User: A tryptophan on a helix stands out at this site on a Listeria immunity protein 63 domain-containing protein, and my binder is a nanobody.

The target, possibly one domain of the protein: MKINNNAKEIILKKSEFLLHNNFKLIEITDATITFSNKKIAFIIGYERYDNVSNINVKFLEENEMFNLGWIAFVRRNQTPLPQSRLDNILELLDYAEKNYDKVTNLQFCQESREMVKDFLKE

The starting design: QGQLVESGGGLVQPGGSLRLSCADAGDGFGTRIMAWYRQAPGKERELVARISSTGSTKYADFVKGRFTISRDNAKSTLYLQMNSLKPEDTAMYYCARFPRSSPFAAYWGQGTRVTVSA

How should I read the comparisons?

Expert: The structures and every rise or fall in binding are computed predictions, unconfirmed by experiment. Each round edits the working design, the best nanobody so far. Numbering is sequential along each chain, without an antibody scheme.

User: What comes of lysine in place of Ser56 in CDR2 and isoleucine in place of Arg100 in CDR3?

Expert: The score is about level, so the working design stays. Lys56 loses serine's packing on the target's Glu122, while Ile100 makes a backbone hydrogen bond to the target's Asp50, which arginine only grazes. These changes may offset each other.

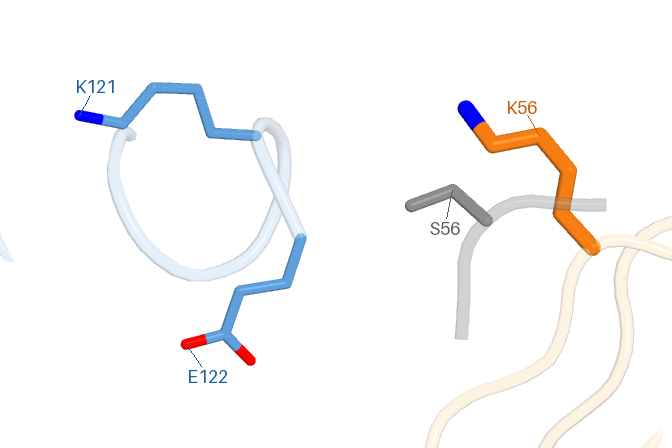
Lysine (orange) in place of Ser56 (gray), with the target's Lys121 and Glu122 in blue. These views use one predicted model apiece and draw its polar contacts as dashes; the description keeps to bonds found in a majority of the models.

User: And histidine in place of Ser52 in CDR2, with tryptophan in place of Ser101 and histidine in place of Ala106 in CDR3?

Expert: That underperforms in silico. The serines hydrogen-bond to the target's Glu122 and Asp50, and the alanine rests on its Pro80 while pairing backbones with its Leu81. Larger rings may crowd these spots, but the variant has no reliable pose to check.

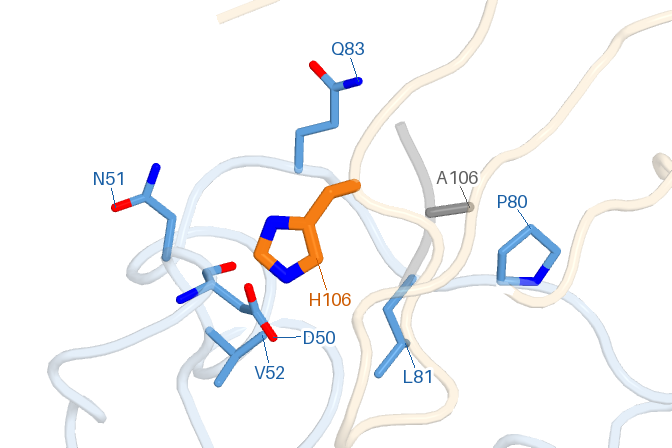
Histidine in place of Ala106, with the target's Pro80 and Leu81.

User: What about valine in place of Ile33 in CDR1?

Expert: It is a predicted loss. Ile33 only brushes the target's Leu120, and the variant's placement is uncertain, so the contacts don't explain why one carbon matters.

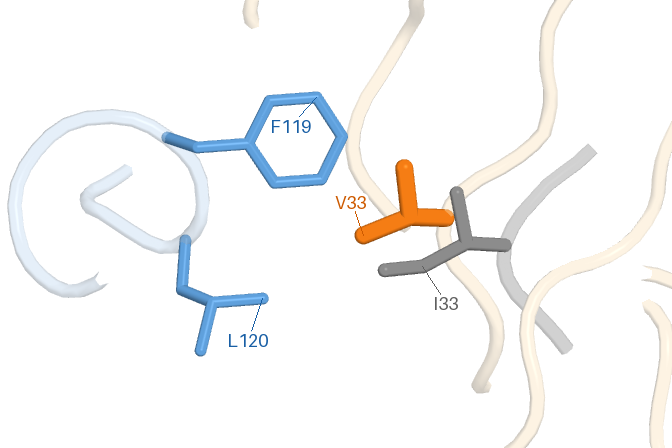
Valine in place of Ile33, with the target's Phe119 and Leu120.

User: Leucine in place of Phe104, in CDR3?

Expert: This is a poorer predicted binder. Phe104 lies against the target's Asn54, Gly69, Trp70 and Phe73 and pairs backbones with its Leu81. Leucine gives no dependable pose, suggesting that this aromatic patch needs a broad, flat ring as well as hydrophobicity.

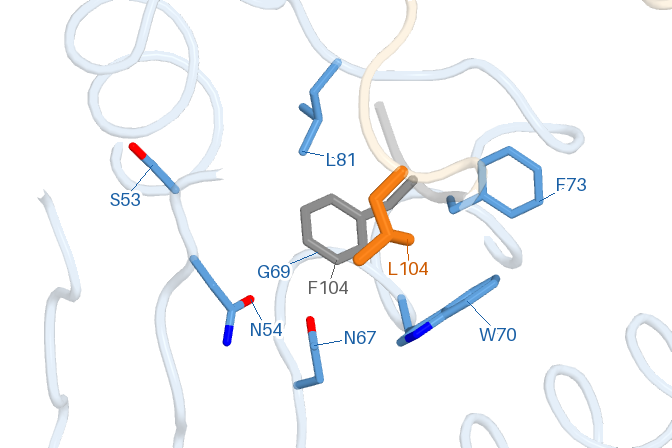
Leucine in place of Phe104, with the target's Gly69, Trp70 and Phe73.

User: Tyrosine in place of both Arg50 in CDR2 and Phe98 in CDR3?

Expert: The pair is far inferior by the score. Arg50 packs on the target's Phe119 and hydrogen-bonds to its backbone, while Phe98 sits against the target's Phe73 and Pro80. Losing arginine's bond or adding a hydroxyl to a nonpolar contact could hurt, but the new arrangement is unresolved.

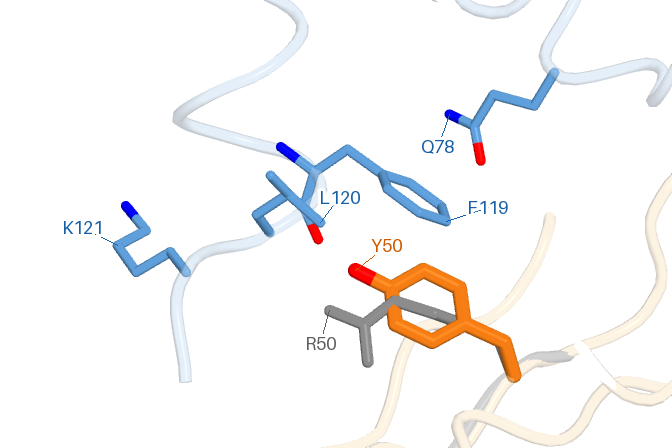
Tyrosine in place of Arg50, laid onto the earlier pose, with the target's Gln78 and Phe119.

User: Within CDR1, how do serine in place of Gly30, isoleucine in place of Thr31 and serine in place of Ile33 fare?

Expert: They underperform in silico. Gly30 and Thr31 have no steady target contact, and Ile33 has only its faint one. With no trustworthy pose, an altered loop shape is just a guess.

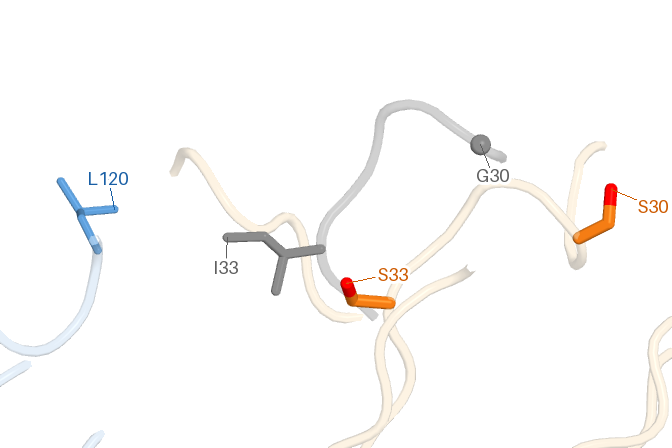
Serine in place of both Ile33 and Gly30, with the target's Leu120.

User: Arginine in place of Lys58, in CDR2?

Expert: It is a predicted gain and enters the working design. Lysine has a salt bridge to the target's Asp118 and a hydrogen bond to that residue's backbone; arginine instead bonds to the backbone of the target's Lys121. Its broader charged group may offer more ways to reach the target's tail.

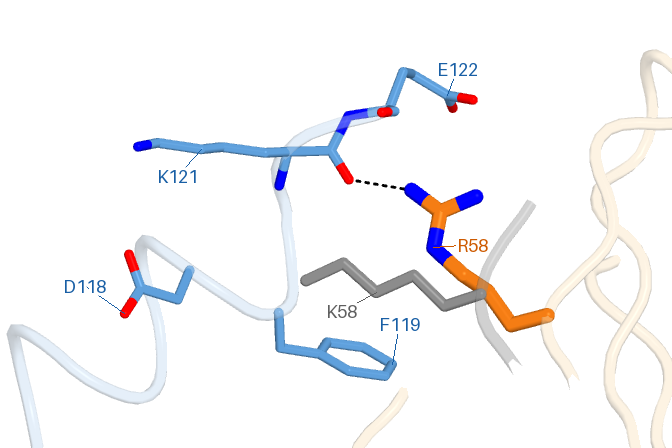
Arginine in place of Lys58, with the target's Asp118 and Lys121.

User: Proline in place of Ser102, in CDR3?

Expert: The predicted loss is large. Ser102 rests on the target's Val52, and the variant cannot be placed reliably. Proline restricts the backbone and removes its amide hydrogen, which may not suit the loop's present shape.

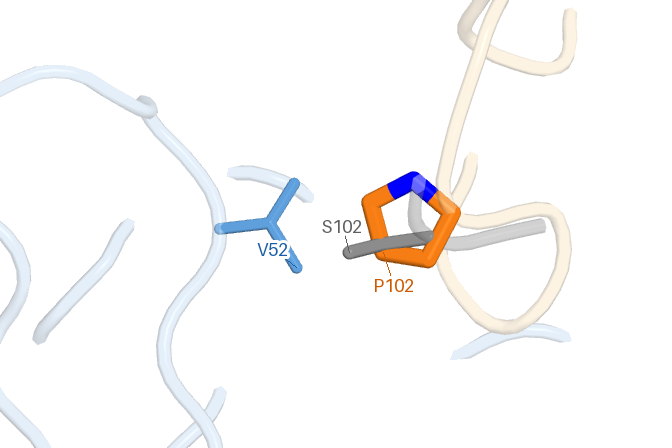
Proline in place of Ser102, with the target's Val52.

User: What of alanine in place of Ser102, tryptophan in place of Pro103 and histidine in place of Phe104?

Expert: That is a far poorer predicted binder. The original stretch covers the target's Val52, Trp70, Phe73 and Leu81, and the new contacts are uncertain. Extra bulk or a more polar ring could disturb that hydrophobic fit.

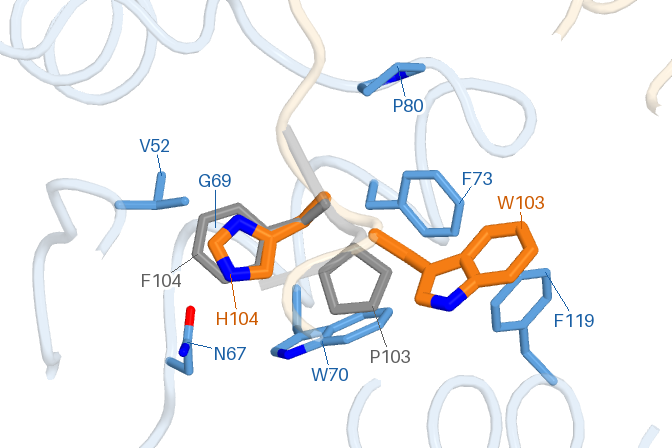
Histidine in place of Phe104 and tryptophan in place of Pro103, with the target's Trp70 and Phe73.

User: Aspartate in place of Pro99 and glutamate in place of Pro103, both in CDR3?

Expert: Together they outperform in silico, and both are carried forward. Asp99 keeps proline's contact with the target's Val52 and trades its Asp50 for a hydrogen bond to its Gln83. Glu103 still packs on the target's Trp70. Elsewhere, the binder's Ser101 loses a bond to the target's Asp50, while Arg50 gains one to the target's Gln78 and a salt bridge to its Glu122. Removing the prolines may let the loop settle differently.

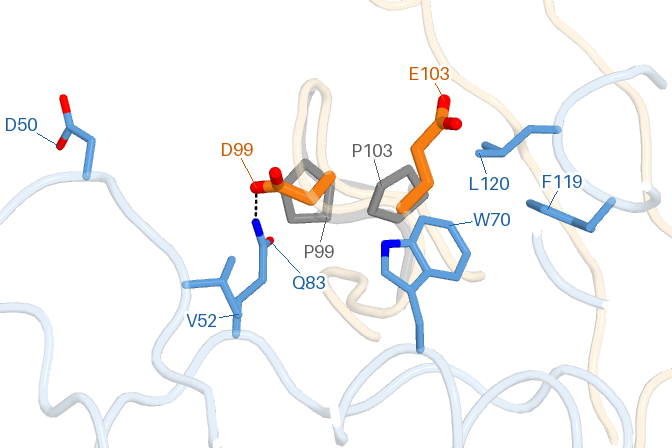
Aspartate in place of Pro99 and glutamate in place of Pro103, with the target's Val52, Trp70 and Gln83.

User: Proline in place of Ile33, glycine in place of Arg50 and leucine in place of Phe98?

Expert: By the score, this is far inferior. No clear pose emerges. Glycine cannot replace arginine's links to the target's Gln78, Phe119 and Glu122, and leucine lacks the ring that meets its Phe73. Proline might also distort CDR1.

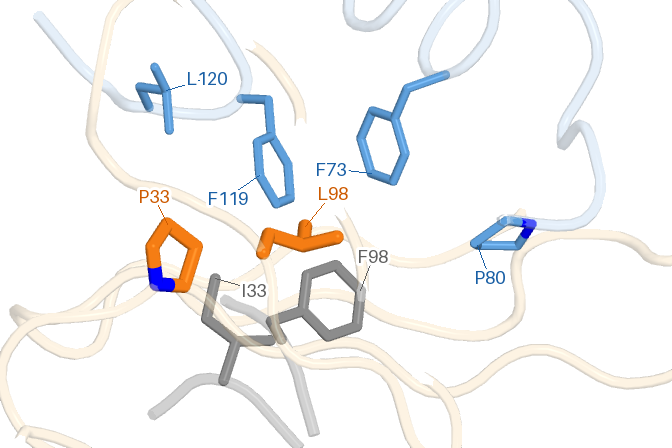
Leucine in place of Phe98 and proline in place of Ile33, with the target's Phe73, Pro80 and Phe119.

User: Proline in place of Asp99, with serine in place of Glu103?

Expert: They bring a large predicted loss. The edits remove the side chains meeting the target's Gln83 and Trp70, leaving the pose in doubt. Renewed stiffness or serine's short reach could be responsible.

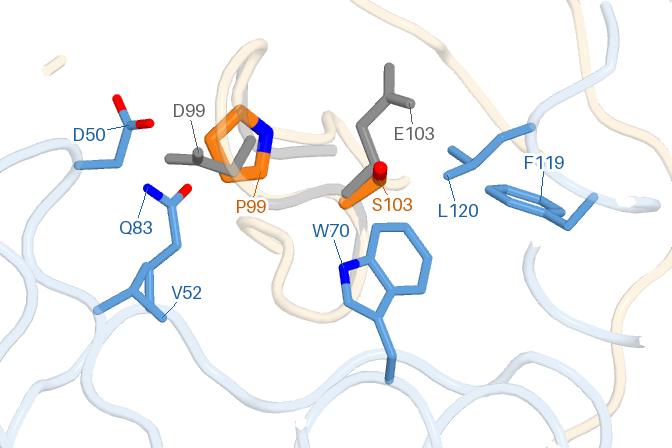
Serine in place of Glu103 and proline in place of Asp99, with the target's Trp70 and Gln83.

User: Lysine in place of Ala105, in CDR3?

Expert: It underperforms in silico. Alanine touches the target's Val52 and Leu81; lysine keeps the latter, reaches the target's Asn88 and hydrogen-bonds to its Ser53. However, the binder's Asp99 and Phe104 both leave the target's Val52, and Phe104 also leaves its Asn54. That lost packing may outweigh the new bonds.

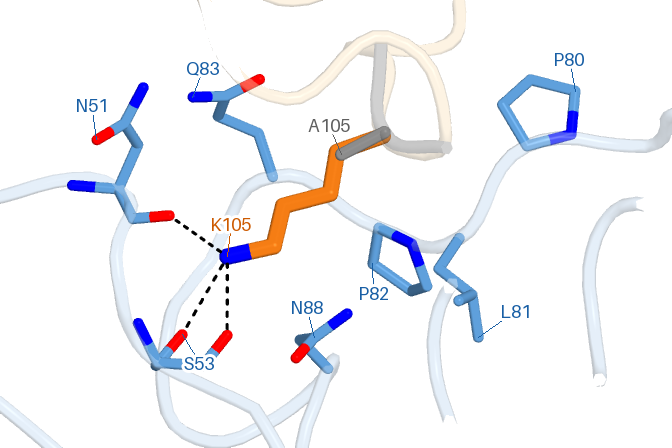
Lysine in place of Ala105, with the target's Ser53, Leu81 and Asn88.

User: Alanine in place of Ile33 and serine in place of Phe98?

Expert: The result is a much poorer predicted binder. Ile33 skims the target's Phe119, and Phe98 covers its Phe73 and Pro80. Shrinking both probably sacrifices nonpolar packing, though no credible pose shows it.

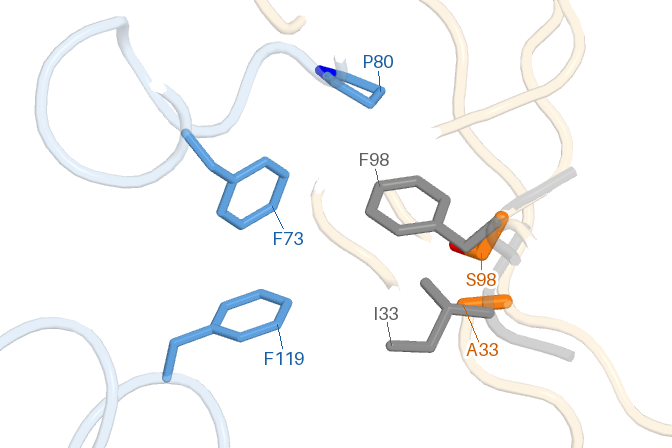
Serine in place of Phe98 and alanine in place of Ile33, with the target's Phe73, Pro80 and Phe119.

User: Tyrosine in place of Phe104, together with lysine in place of Ala105?

Expert: This is superior by the score and becomes the working design. The pose shifts. Tyr104 keeps the packing on the target's Gly69, Trp70 and Phe73 and hydrogen-bonds to its Asn67 and the backbone of its Leu81. Lys105 forms a salt bridge with the target's Asp50, and Ile33 settles on its Leu120. The binder's Arg50 trades the target's Gln78 and Glu122 for its Phe119 backbone. Since lysine alone is a predicted loss, tyrosine makes the difference in this pairing, perhaps by adding a hydroxyl while preserving the ring.

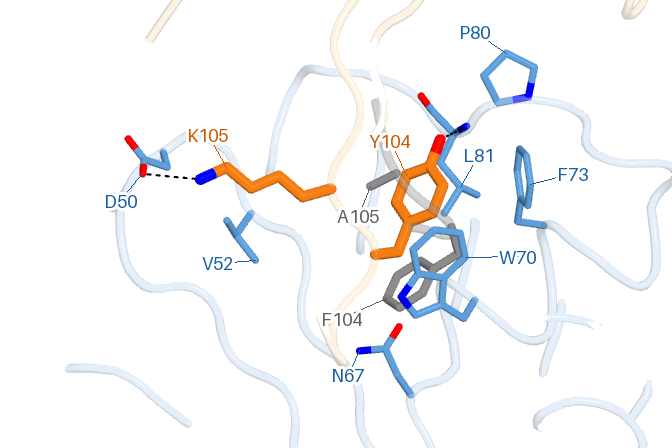
Tyrosine in place of Phe104 and lysine in place of Ala105, the old binder laid onto the new pose, with the target's Asp50, Trp70 and Leu81.

User: Aspartate in place of Thr54 in CDR2, and arginine in place of Glu103?

Expert: They underperform heavily in silico. In a shifted pose, Asp54 loses threonine's hold on the target's Glu122, plausibly through charge repulsion. Arg103 only grazes the target, whereas glutamate hydrogen-bonds to its Asn54 and Trp70.

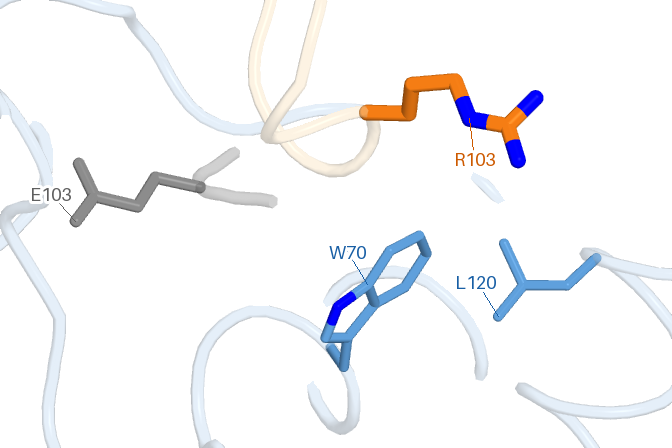
Arginine in place of Glu103, the old binder laid onto the new pose, with the target's Trp70 and Leu120.

User: Valine in place of Phe98, glycine in place of Ser101 and phenylalanine in place of Tyr104?

Expert: That is a large predicted loss, with no settled pose. It removes a ring from the target's Phe73 and Phe119, may loosen a backbone bonded to its Trp70, and drops tyrosine's hydroxyl. Any of these could contribute.

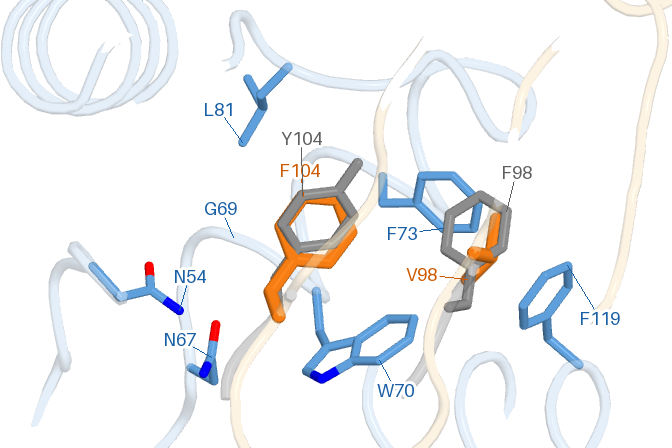
Phenylalanine in place of Tyr104 and valine in place of Phe98, with the target's Trp70, Phe73 and Phe119.

User: Phenylalanine in place of Arg50 and histidine in place of Arg58?

Expert: The variant is far inferior by the score. The arginines bond to the target's backbone at Phe119 and Asp118, and Arg58 now also pairs with that aspartate's charge. The rings probably cannot reproduce this, although their placement is unclear.

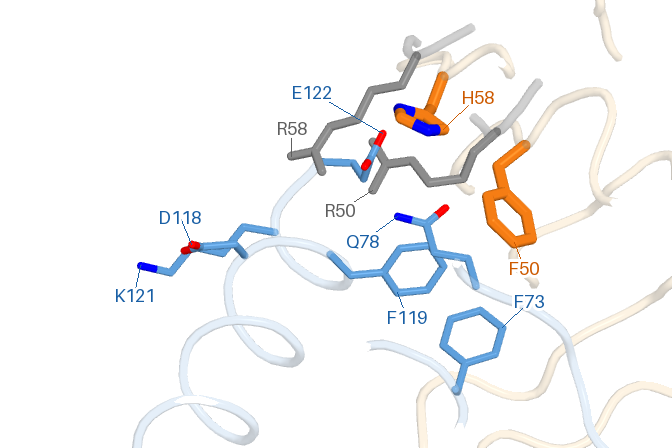
Phenylalanine in place of Arg50 and histidine in place of Arg58, with the target's Asp118 and Phe119.

User: Serine in place of Arg32 in CDR1, serine in place of Thr54 and proline in place of Ser102?

Expert: This is a better predicted binder, and all three are kept. Position 32 still makes no steady contact. Ser54 keeps threonine's backbone bond to the target's Glu122 and adds a side-chain bond. Pro102, like the serine it replaces, hardly touches the target's Asn67 and Trp70; the loop's changed setting may be why proline is now tolerated. The binder's Ala106 gains a backbone pairing with the target's Asn51, while Arg50 loses packing on the target's Phe119. No single edit can take the credit.

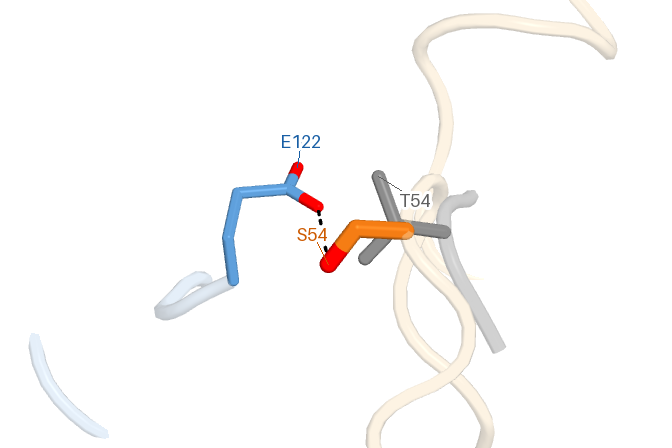
Serine in place of Thr54, with the target's Glu122.

User: Which design is best overall?

Expert: This working design, which is far superior to the start by the score and has a confidently predicted interface. It carries Ser32, Ser54, Arg58, Asp99, Pro102, Glu103, Tyr104 and Lys105.

Its sequence: QGQLVESGGGLVQPGGSLRLSCADAGDGFGTSIMAWYRQAPGKERELVARISSSGSTRYADFVKGRFTISRDNAKSTLYLQMNSLKPEDTAMYYCARFDRSPEYKAYWGQGTRVTVSA

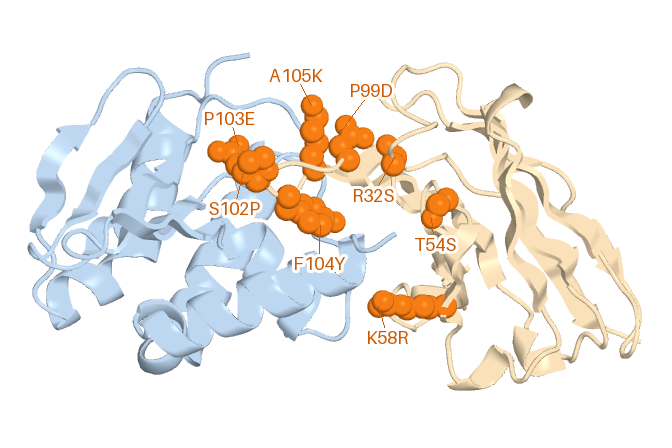
The final complex, with the target pale blue, the binder pale orange and side chains that differ from the start as orange spheres.

User: What does this target want from a binder?

Expert: The predictions favor aromatic rings at the center: the binder's Tyr104 against the target's Trp70, Phe73 and Leu81, and the binder's Phe98 against the target's Phe73 and Phe119. The binder's Ile33 extends that nonpolar surface, and its framework Tyr37 and Trp108 cover the target's Pro80.

Around this, they favor arginines at binder positions 50 and 58 for the target's Phe119 backbone and Asp118, small CDR2 hydroxyls for its Glu122, and glutamate at binder position 103, which ends up paired with the target's Arg48.

They disfavor shrinking the binder's Ile33 or putting leucine at 104. Variants that replace Phe98 or Arg50, or combine an acid at 54 with arginine at 103, also fare poorly, though that evidence comes from grouped edits. Avoid transferring Pro102 or Lys105 in isolation: each is a predicted loss alone and appears in a gain only alongside other edits.